# Swapping residues in a nanobody against the bS18 acetyltransferase

The target is a bacterial [ribosomal protein bS18]-alanine N-acetyltransferase: MNIRASEETDLARILQIENSVFQNSAWTRAMISDELTLNVDRKTWVIDSNKELVGYCMLRYGPNEVHLVNMAVDPSLQKMGIGKKLLIHFLDNIPKYSSAYLEVKRGNFPAIKLYLNAGFKDISIREGYYPDGEDAIVMCLNK

The binder is a 113-residue nanobody, which starts as: QVQLQESGGGLVQAGGSLRLSCAASGNTDIIYNMGWYRQAPGKEREFVAAILRLGIEFYADSVKGRFTISRDNAKNTVYLQMNSLKPEDTAVYYCASISGEYWGQGTQVTVSS

Computed backbone of the complex, before any changes:
């Protein structure tokens, strides 16, 4: 498996995974396309398996902080540690003394466990954060 | 040098109750993200319950409505209240950090029919 920076040509495959994983909560094509646009304040890492994109994480940068704004793995490849590989890569490639933040569905214990294992801590709840009305847990890691 | 010490296991008849305790020492911040796991003879270790820093609780489907996880920050202790026990709940119960970094020694729970 190989982790690389995203390319604009990855859009179709990212959208396929995005819609499969998130369904009614999926970001729109325009939102994904905007995240993939080259810009100093954002980065998308992708992971390839057998020359096919199988996962991604999308980051936004601010002063001394980075936000994991979106992350998904091809559902057919779940339990292969792809999410963990992306997360480790993301954390290895953020500036020293940065804080990393994310939101995760309150009911998504597998994702929460993954983030706790990486060193994130649950710090607050944002009520009704997701379009379906589900709460988000805000998590933070200080590097 | 984090240490986790389980207690409260034992023999109980089906339908009975037990309360397990897990006392943490060393880095007591660990109690904020703790879980319970169990392993029956010849089976893989399985998740039972977890509690987060914010007090959010998770349960395996097999124990929902019967088991309750809780935390007493003043005592650096996490509890598992087990009600309506069934023979299939027989296992060694372990407390652990959710990260999987720290594990207790385990306490035996035996539920007789």
């Amino acid at each position: 498996m190989n982790i690389r920076a995203s390319e604009e040509t990855d859009l179709a495959r990212i959208l396929q995974i995005e819609n499969s994983v998130f369904q009614n909560s999926a970001w729109t094509r325009a939102m994904i396309s905007d995240e993939l646009t080259l810009n100093v304040d954002r980065k998308t890492w992708v992971i390839d398996s057998n020359k096919e994109l199988v996962g991604y994480c999308m980051l936004r940068y601010g002063p001394n902080e980075v936000h994991l704004v979106n992350m998904a793995v091809d559902p057919s490849l779940q339990k292969m540690g792809i999410g963990k590989k992306l997360l480790i890569h993301f954390l290895d490639n953020i500036p020293k003394y940065s804080s990393a933040y994310l939101e995760v569905k309150r009911g998504n214990f597998p994702a929460i466990k993954l983030y706790l294992n990486a060193g994130f801590k649950d710090i607050s709840i944002r009520e009704g954060y997701y379009p379906d009305g589900e709460d988000a847990i805000v998590m933070c890691l200080n590097k | 040098q984090v240490q986790l010490q389980e207690s409260g296991g034992g023999l109980v008849q089906a339908g009975g109750s037990l309360r397990l305790s897990c006392a943490a020492s060393g880095n007591t911040d660990i109690i904020y993200n703790m879980g319970w796991y169990r392993q029956a003879p010849g089976k893989e270790r399985e998740f039972v319950a977890a509690i987060l820093r914010l007090g959010i609780e998770f349960y395996a489907d097999s124990v929902k409505g019967r088991f309750t996880i809780s935390r007493d920050n003043a005592k650096n202790t996490v509890y598992l209240q087990m009600n309506s026990l069934k023979p299939e709940d027989t296992a060694v119960y372990y407390c652990a950090s959710i990260s999987g970094e720290y594990w207790g020694q385990g306490t035996q729970v035996t539920v007789s029919s």

Numbering runs sequentially along each chain and follows no antibody scheme. Every residue named here below 100 is the binder's, and every one above 100 is the target's.

The site spans a helical surface carrying the hydrophobic F109, I112 and L116, a strand from K121 to I125, and nearby R106 and I137. The starting binder meets it mostly through its CDR2 loop, with help from CDR1, CDR3 and framework residue F47. Each mutant is built on the best design so far, the incumbent, and compared with it. All structures and outcomes here come from computation, not experiment.

1. If the N33->L mutant were made, would it lose grip on the target? Yes, its grip is predicted to loosen. In CDR1, N33 rests against the target's L116. Leucine keeps that contact and adds F109, while its neighbor Y32 reaches K121. However, the binder's R53 loses its contacts, including a backbone hydrogen bond to D122, which may cost more than the new packing repays. N33 stays.

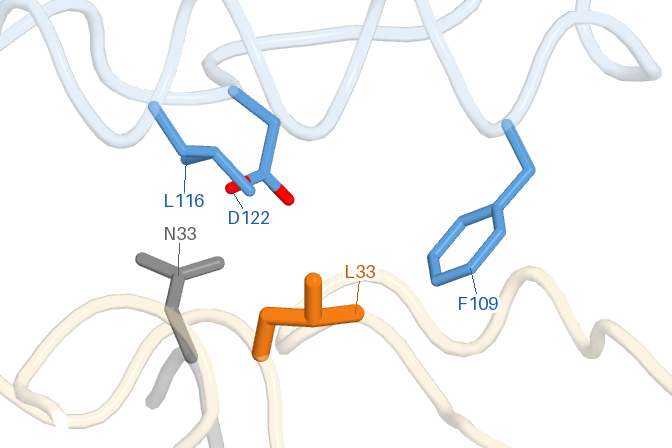
N33->L, with the old side chain in gray, the new one in orange, and target residues F109, L116 and D122 in blue. Here and below, any dashes link polar atoms that lie close in one sampled model; the description keeps to bonds found in a majority of the models.

2. For binding to the target, is F58->Y an upgrade or a downgrade? A predicted upgrade. In CDR2, F58 lies against the target's G107, F109 and I112. Tyrosine keeps only the F109 packing, but forms a hydrogen bond to the backbone of R106. Its hydroxyl probably adds a polar anchor while the ring still serves the aromatic contact. This mutant becomes the incumbent.

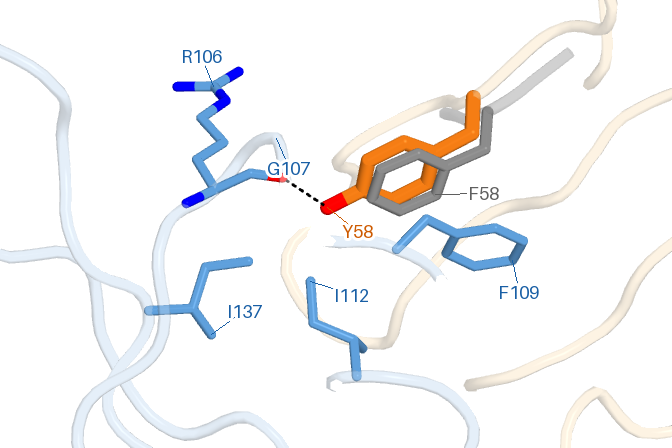
F58->Y beside target residues R106, G107, F109 and I112.

3. In the model, do L54->F and Y58->F together tighten or loosen the complex? They loosen it sharply, leaving no reliable binding pose. In CDR2, L54 lies along the target strand from D122 to I125 and makes a backbone hydrogen bond to D122. Y58->F removes the hydroxyl that reaches R106, but merely restores the starting residue. That points to L54->F, whose ring may fit poorly against the strand. Both swaps are dropped.

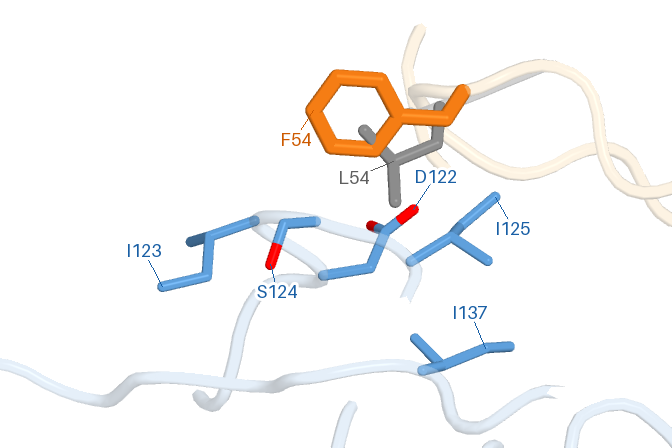
L54->F beside target residues D122 to I125 and I137.

4. Would you expect R53->L to help this binder engage the target? No, it should hinder engagement badly. R53, in CDR2, sits near the target's K121, so leucine removes a pairing of positive charges. Its hydrogen bond to D122 uses backbone atoms, which leucine also has. Yet the model can no longer place the binder with confidence, and the contacts do not explain why. R53 stays.

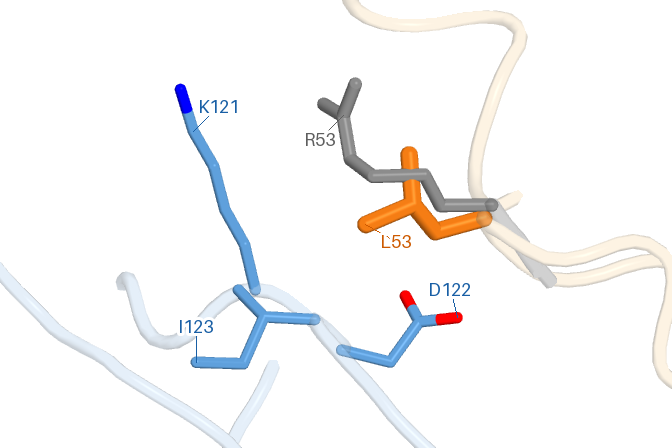
R53->L laid onto the earlier design's pose, near target residues K121, D122 and I123.

5. With L52->H and S99->Y, would the binder lose grip? Yes, its predicted grip loosens greatly. In the incumbent, L52 of CDR2 touches the target's I112 and D122, while S99 of CDR3 meets N117 through packing and a backbone hydrogen bond. The mutant has no dependable pose. Histidine's polarity or tyrosine's bulk could be responsible, and neither swap is kept.

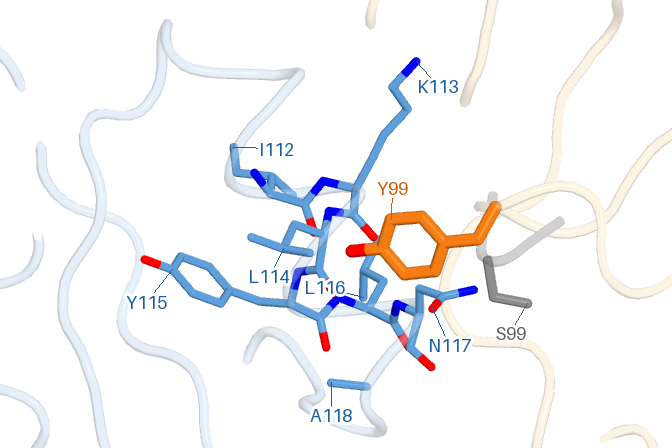
S99->Y laid onto the earlier design's pose, beside target residues I112 to A118.

6. Is L52->G an upgrade or a downgrade for binding? A large predicted downgrade, with no convincing docked arrangement. Glycine removes the side chain that spans I112 on the target's helix and D122 on its strand, and it makes the backbone more flexible. Either a cavity or a floppier CDR2 could account for the loss. L52 stays.

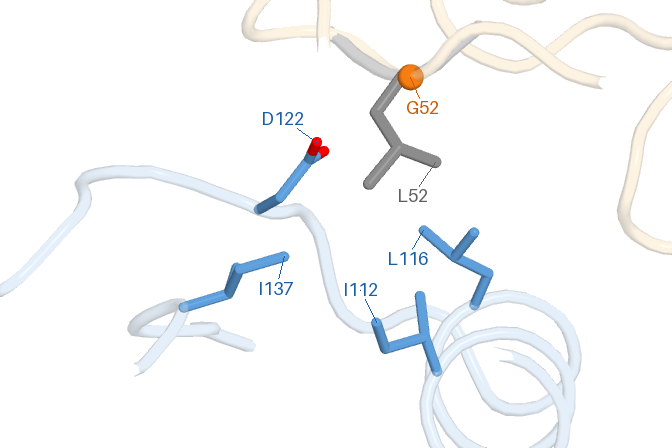
L52->G near target residues I112, L116, D122 and I137.

7. Does S99->N tighten or loosen the modelled complex? It loosens it. Asparagine still touches the target's N117, but the backbone hydrogen bond to that residue disappears. The bond need not be the cause, since the longer, polar amide may simply sit less well against the helix. The incumbent holds.

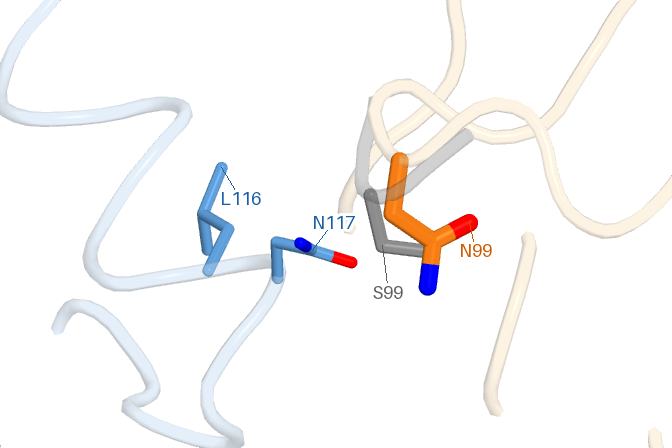
S99->N beside target residues L116 and N117.

8. Would you expect I56->T to help engagement? No, it is expected to hinder it. In CDR2, I56 nestles against the target's R106, I125 and I137. Threonine keeps R106 and I137, loses I125 and gains a hydrogen bond to R106. A hydroxyl gives up water when buried, and beside these greasy side chains the new bond may not cover that cost. The swap is dropped.

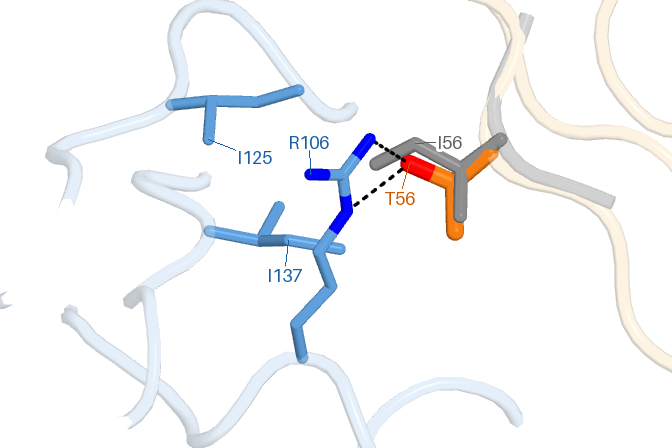
I56->T among target residues R106, I125 and I137.

9. If N33->R and Y58->W were made together, would the binder lose grip? Yes, the prediction is a much looser grip, with no trustworthy pose. In the incumbent, N33 touches the target's L116 and hydrogen-bonds to D122, while Y58 links F109 and the R106 backbone. Both replacements are larger, and tryptophan lacks tyrosine's hydroxyl. Crowding is plausible at either position, and both swaps are discarded.

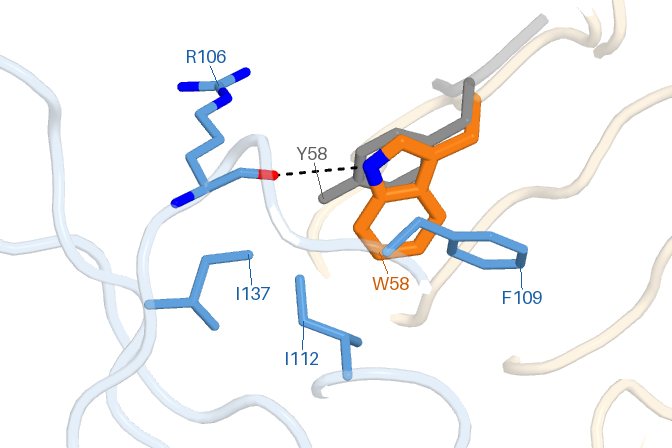
Y58->W near target residues R106, F109, I112 and I137.

10. Is A50->S with I56->V an upgrade or a downgrade? A steep downgrade in predicted binding, and the binder's placement becomes uncertain. A50, in CDR2, touches the target's F109, so serine brings a hydroxyl to a hydrophobic contact. Valine shortens the side chain that reaches R106, I125 and I137. This mutant alone cannot separate the two effects, and the incumbent holds.

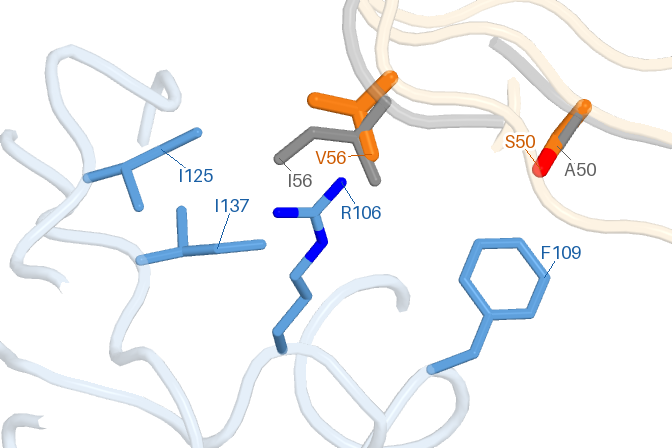
I56->V and A50->S laid onto the earlier design's pose, with target residues R106, F109, I125 and I137.

11. In the model, do I56->V and S99->T tighten or loosen the complex? They tighten it. V56 keeps only the target's R106, giving up I125 and I137. T99 loses the backbone hydrogen bond to N117 but still touches it, and now reaches L116, perhaps through its added methyl group. Neither swap is tested alone, so the credit goes to the pair, and both enter the new incumbent. Since valine is tolerated here, A50->S looks the likelier culprit in the previous mutant.

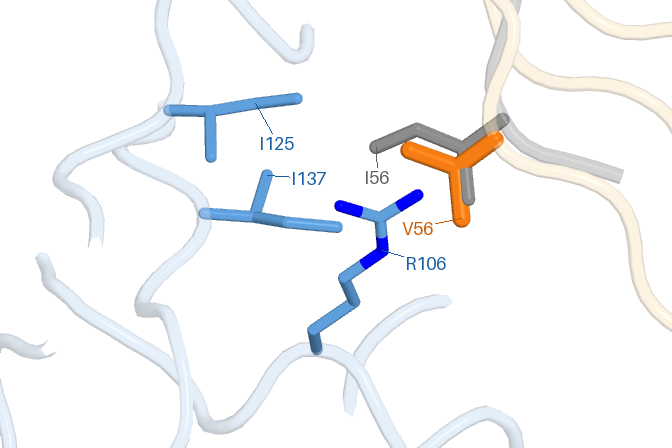
I56->V beside target residues R106, I125 and I137.

12. Would you expect D29->E to help the binder engage? No, predicted engagement seems unaffected. In the starting design, D29 of CDR1 forms a salt bridge with the target's K121, but in the incumbent it has no lasting contact. Glutamate offers the same charge with a longer reach and finds no steady partner either. D29 stays.

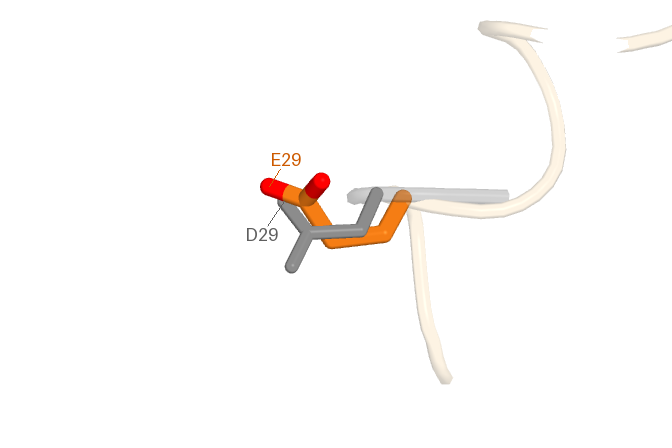
D29->E, with no target residue close enough to draw.

13. Would an I31->L mutant lose grip? No, its computed grip stays about the same. Neither side chain at this CDR1 position holds a contact with the target. Elsewhere, the binder's L52 slips away from D122 at no evident cost, which suggests that this particular contact is dispensable. The incumbent is retained.

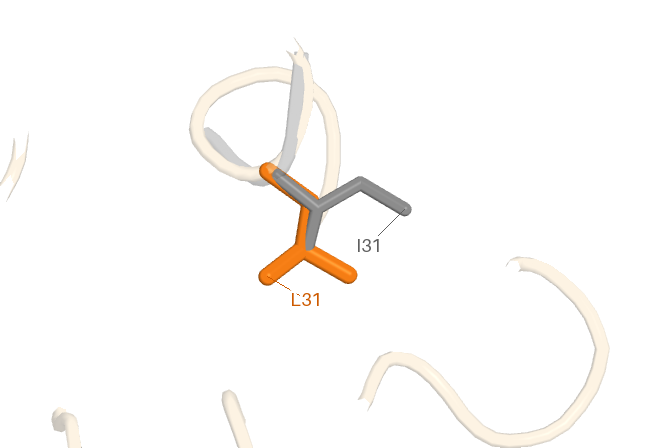
I31->L, with no target residue near enough to show.

14. Is Y32->D with I98->V an upgrade or a downgrade? Neither; the model sees a sideways move. Position 32 in CDR1 has no consistent target contact before or after. In CDR3, valine meets the target's F109, K113 and L116 just as I98 does, so a smaller branched hydrophobe appears sufficient. Neither swap is carried forward.

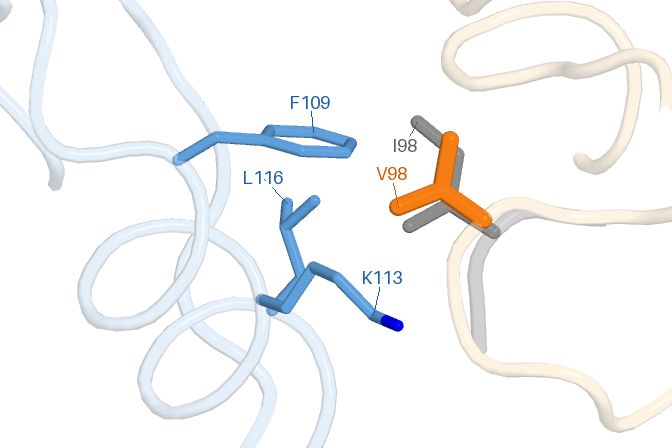
I98->V against target residues F109, K113 and L116.

15. Does E57->T tighten or loosen the complex? Neither; the modelled complex is essentially unchanged in strength. Although position 57 lies between two contacting residues of CDR2, neither glutamate nor threonine steadily engages the target. That probably explains why removing the charge matters so little. E57 stays.

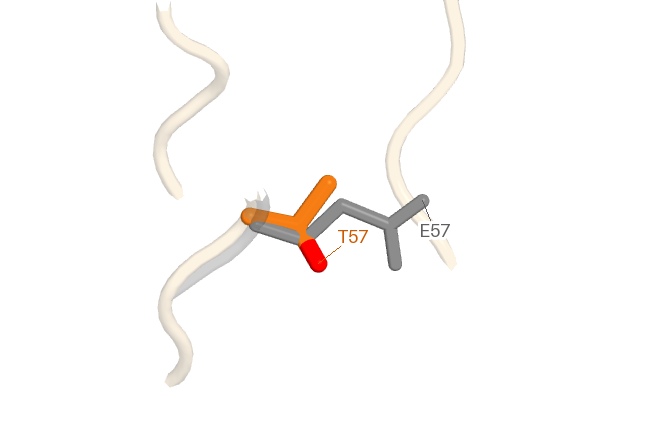
E57->T, with no target residue in drawing range.

16. Would you expect I31->L and E57->T to help in combination? No, engagement seems unaffected in the model. Both positions remain without stable target contacts, and two swaps that are neutral separately prove neutral together. The incumbent holds.

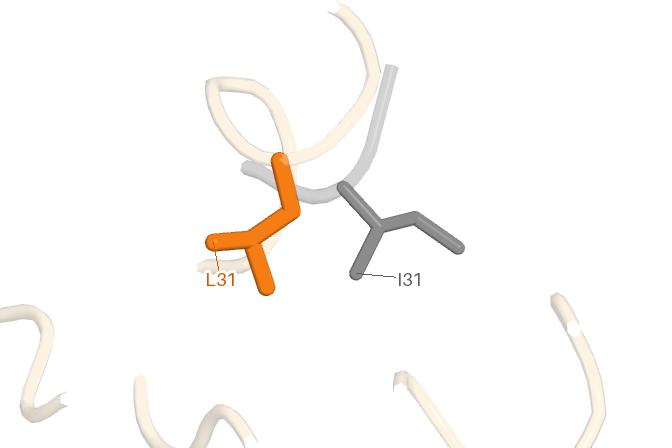
I31->L, with no target residue close enough to appear.

17. If the binder carried L52->Y and I98->E, would it lose grip? Yes, its predicted grip loosens severely, and no credible pose emerges. Tyrosine adds bulk where L52 fits against the target's I112 and D122. Glutamate could in principle pair with K113, but it also puts a charge where I98 covers F109 and L116. Either change could disrupt the interface, and both are dropped.

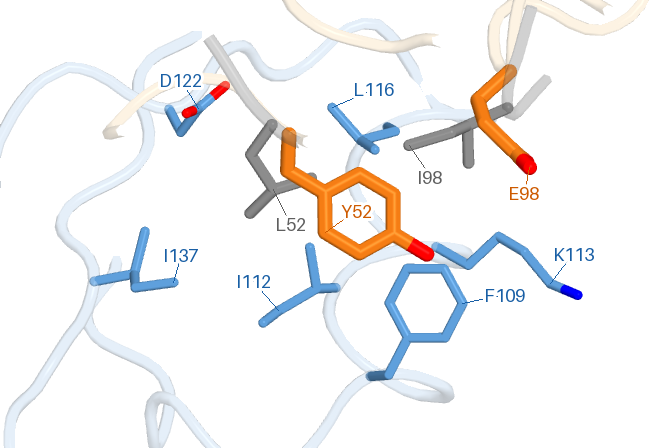
L52->Y and I98->E laid onto the earlier design's pose, with target residues F109, I112, K113, L116 and D122.

18. In the model, does L54->P tighten or loosen the complex? It loosens it drastically, leaving the pose unresolved. L54 follows the target strand from D122 to I125, with a backbone hydrogen bond to D122. Proline has less reach, lacks a backbone NH and restricts the loop's shape, so it probably spoils the fit along the strand. L54 stays.

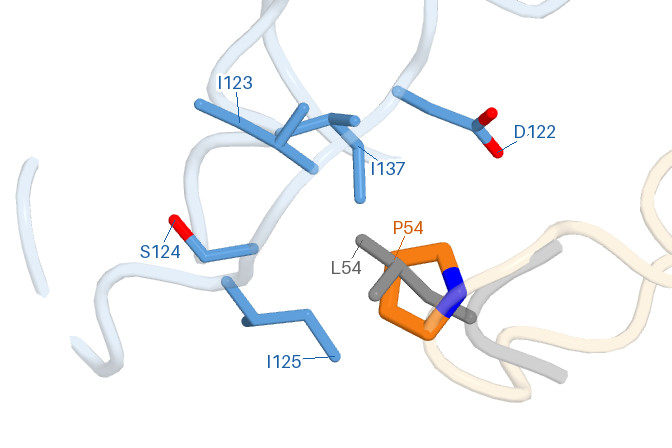
L54->P beside target residues D122 to I125 and I137.

The best design overall is mutant 11, which carries F58->Y, I56->V and S99->T. Its predicted binding is far better than the starting design's, though confidence in the modelled interface is only moderate.

Its sequence is: QVQLQESGGGLVQAGGSLRLSCAASGNTDIIYNMGWYRQAPGKEREFVAAILRLGVEYYADSVKGRFTISRDNAKNTVYLQMNSLKPEDTAVYYCASITGEYWGQGTQVTVSS

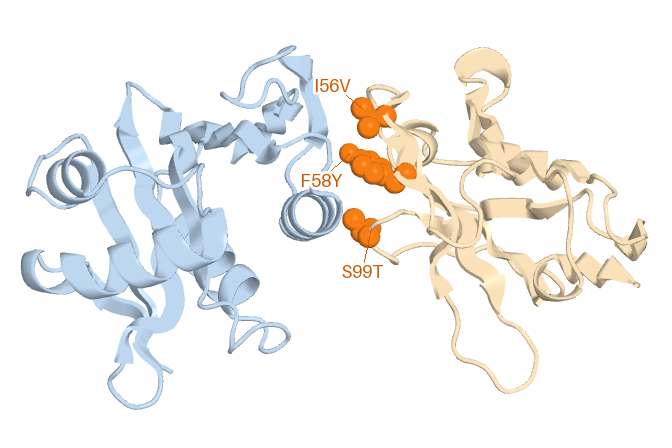
The final complex, with the target in pale blue, the binder in pale orange, and the side chains changed from the start as orange spheres.

So what does this target want from a binder? On the target's helix, the predictions favor compact hydrophobic cover: the binder's F47 and A50 on F109, L52 on I112, and isoleucine or valine at 98 across F109, K113 and L116. Along the target's strand, they favor keeping R53 and L54, both with backbone hydrogen bonds to D122, despite the like charge near R53. At binder position 58 they prefer tyrosine, which touches F109 and bonds to the R106 backbone. They also favor the small branched pair of V56, against R106, and T99, against L116 and N117.

The predictions argue against glycine at 52, leucine at 33 or 53, phenylalanine or proline at 54, threonine at 56 and asparagine at 99. Paired swaps cast a less certain suspicion on large side chains at 33, 52 and 99, tryptophan at 58, and polarity or charge at 50 and 98. The swaps tried at 29, 31, 32 and 57, which lack steady target contacts in the best design, make little predicted difference.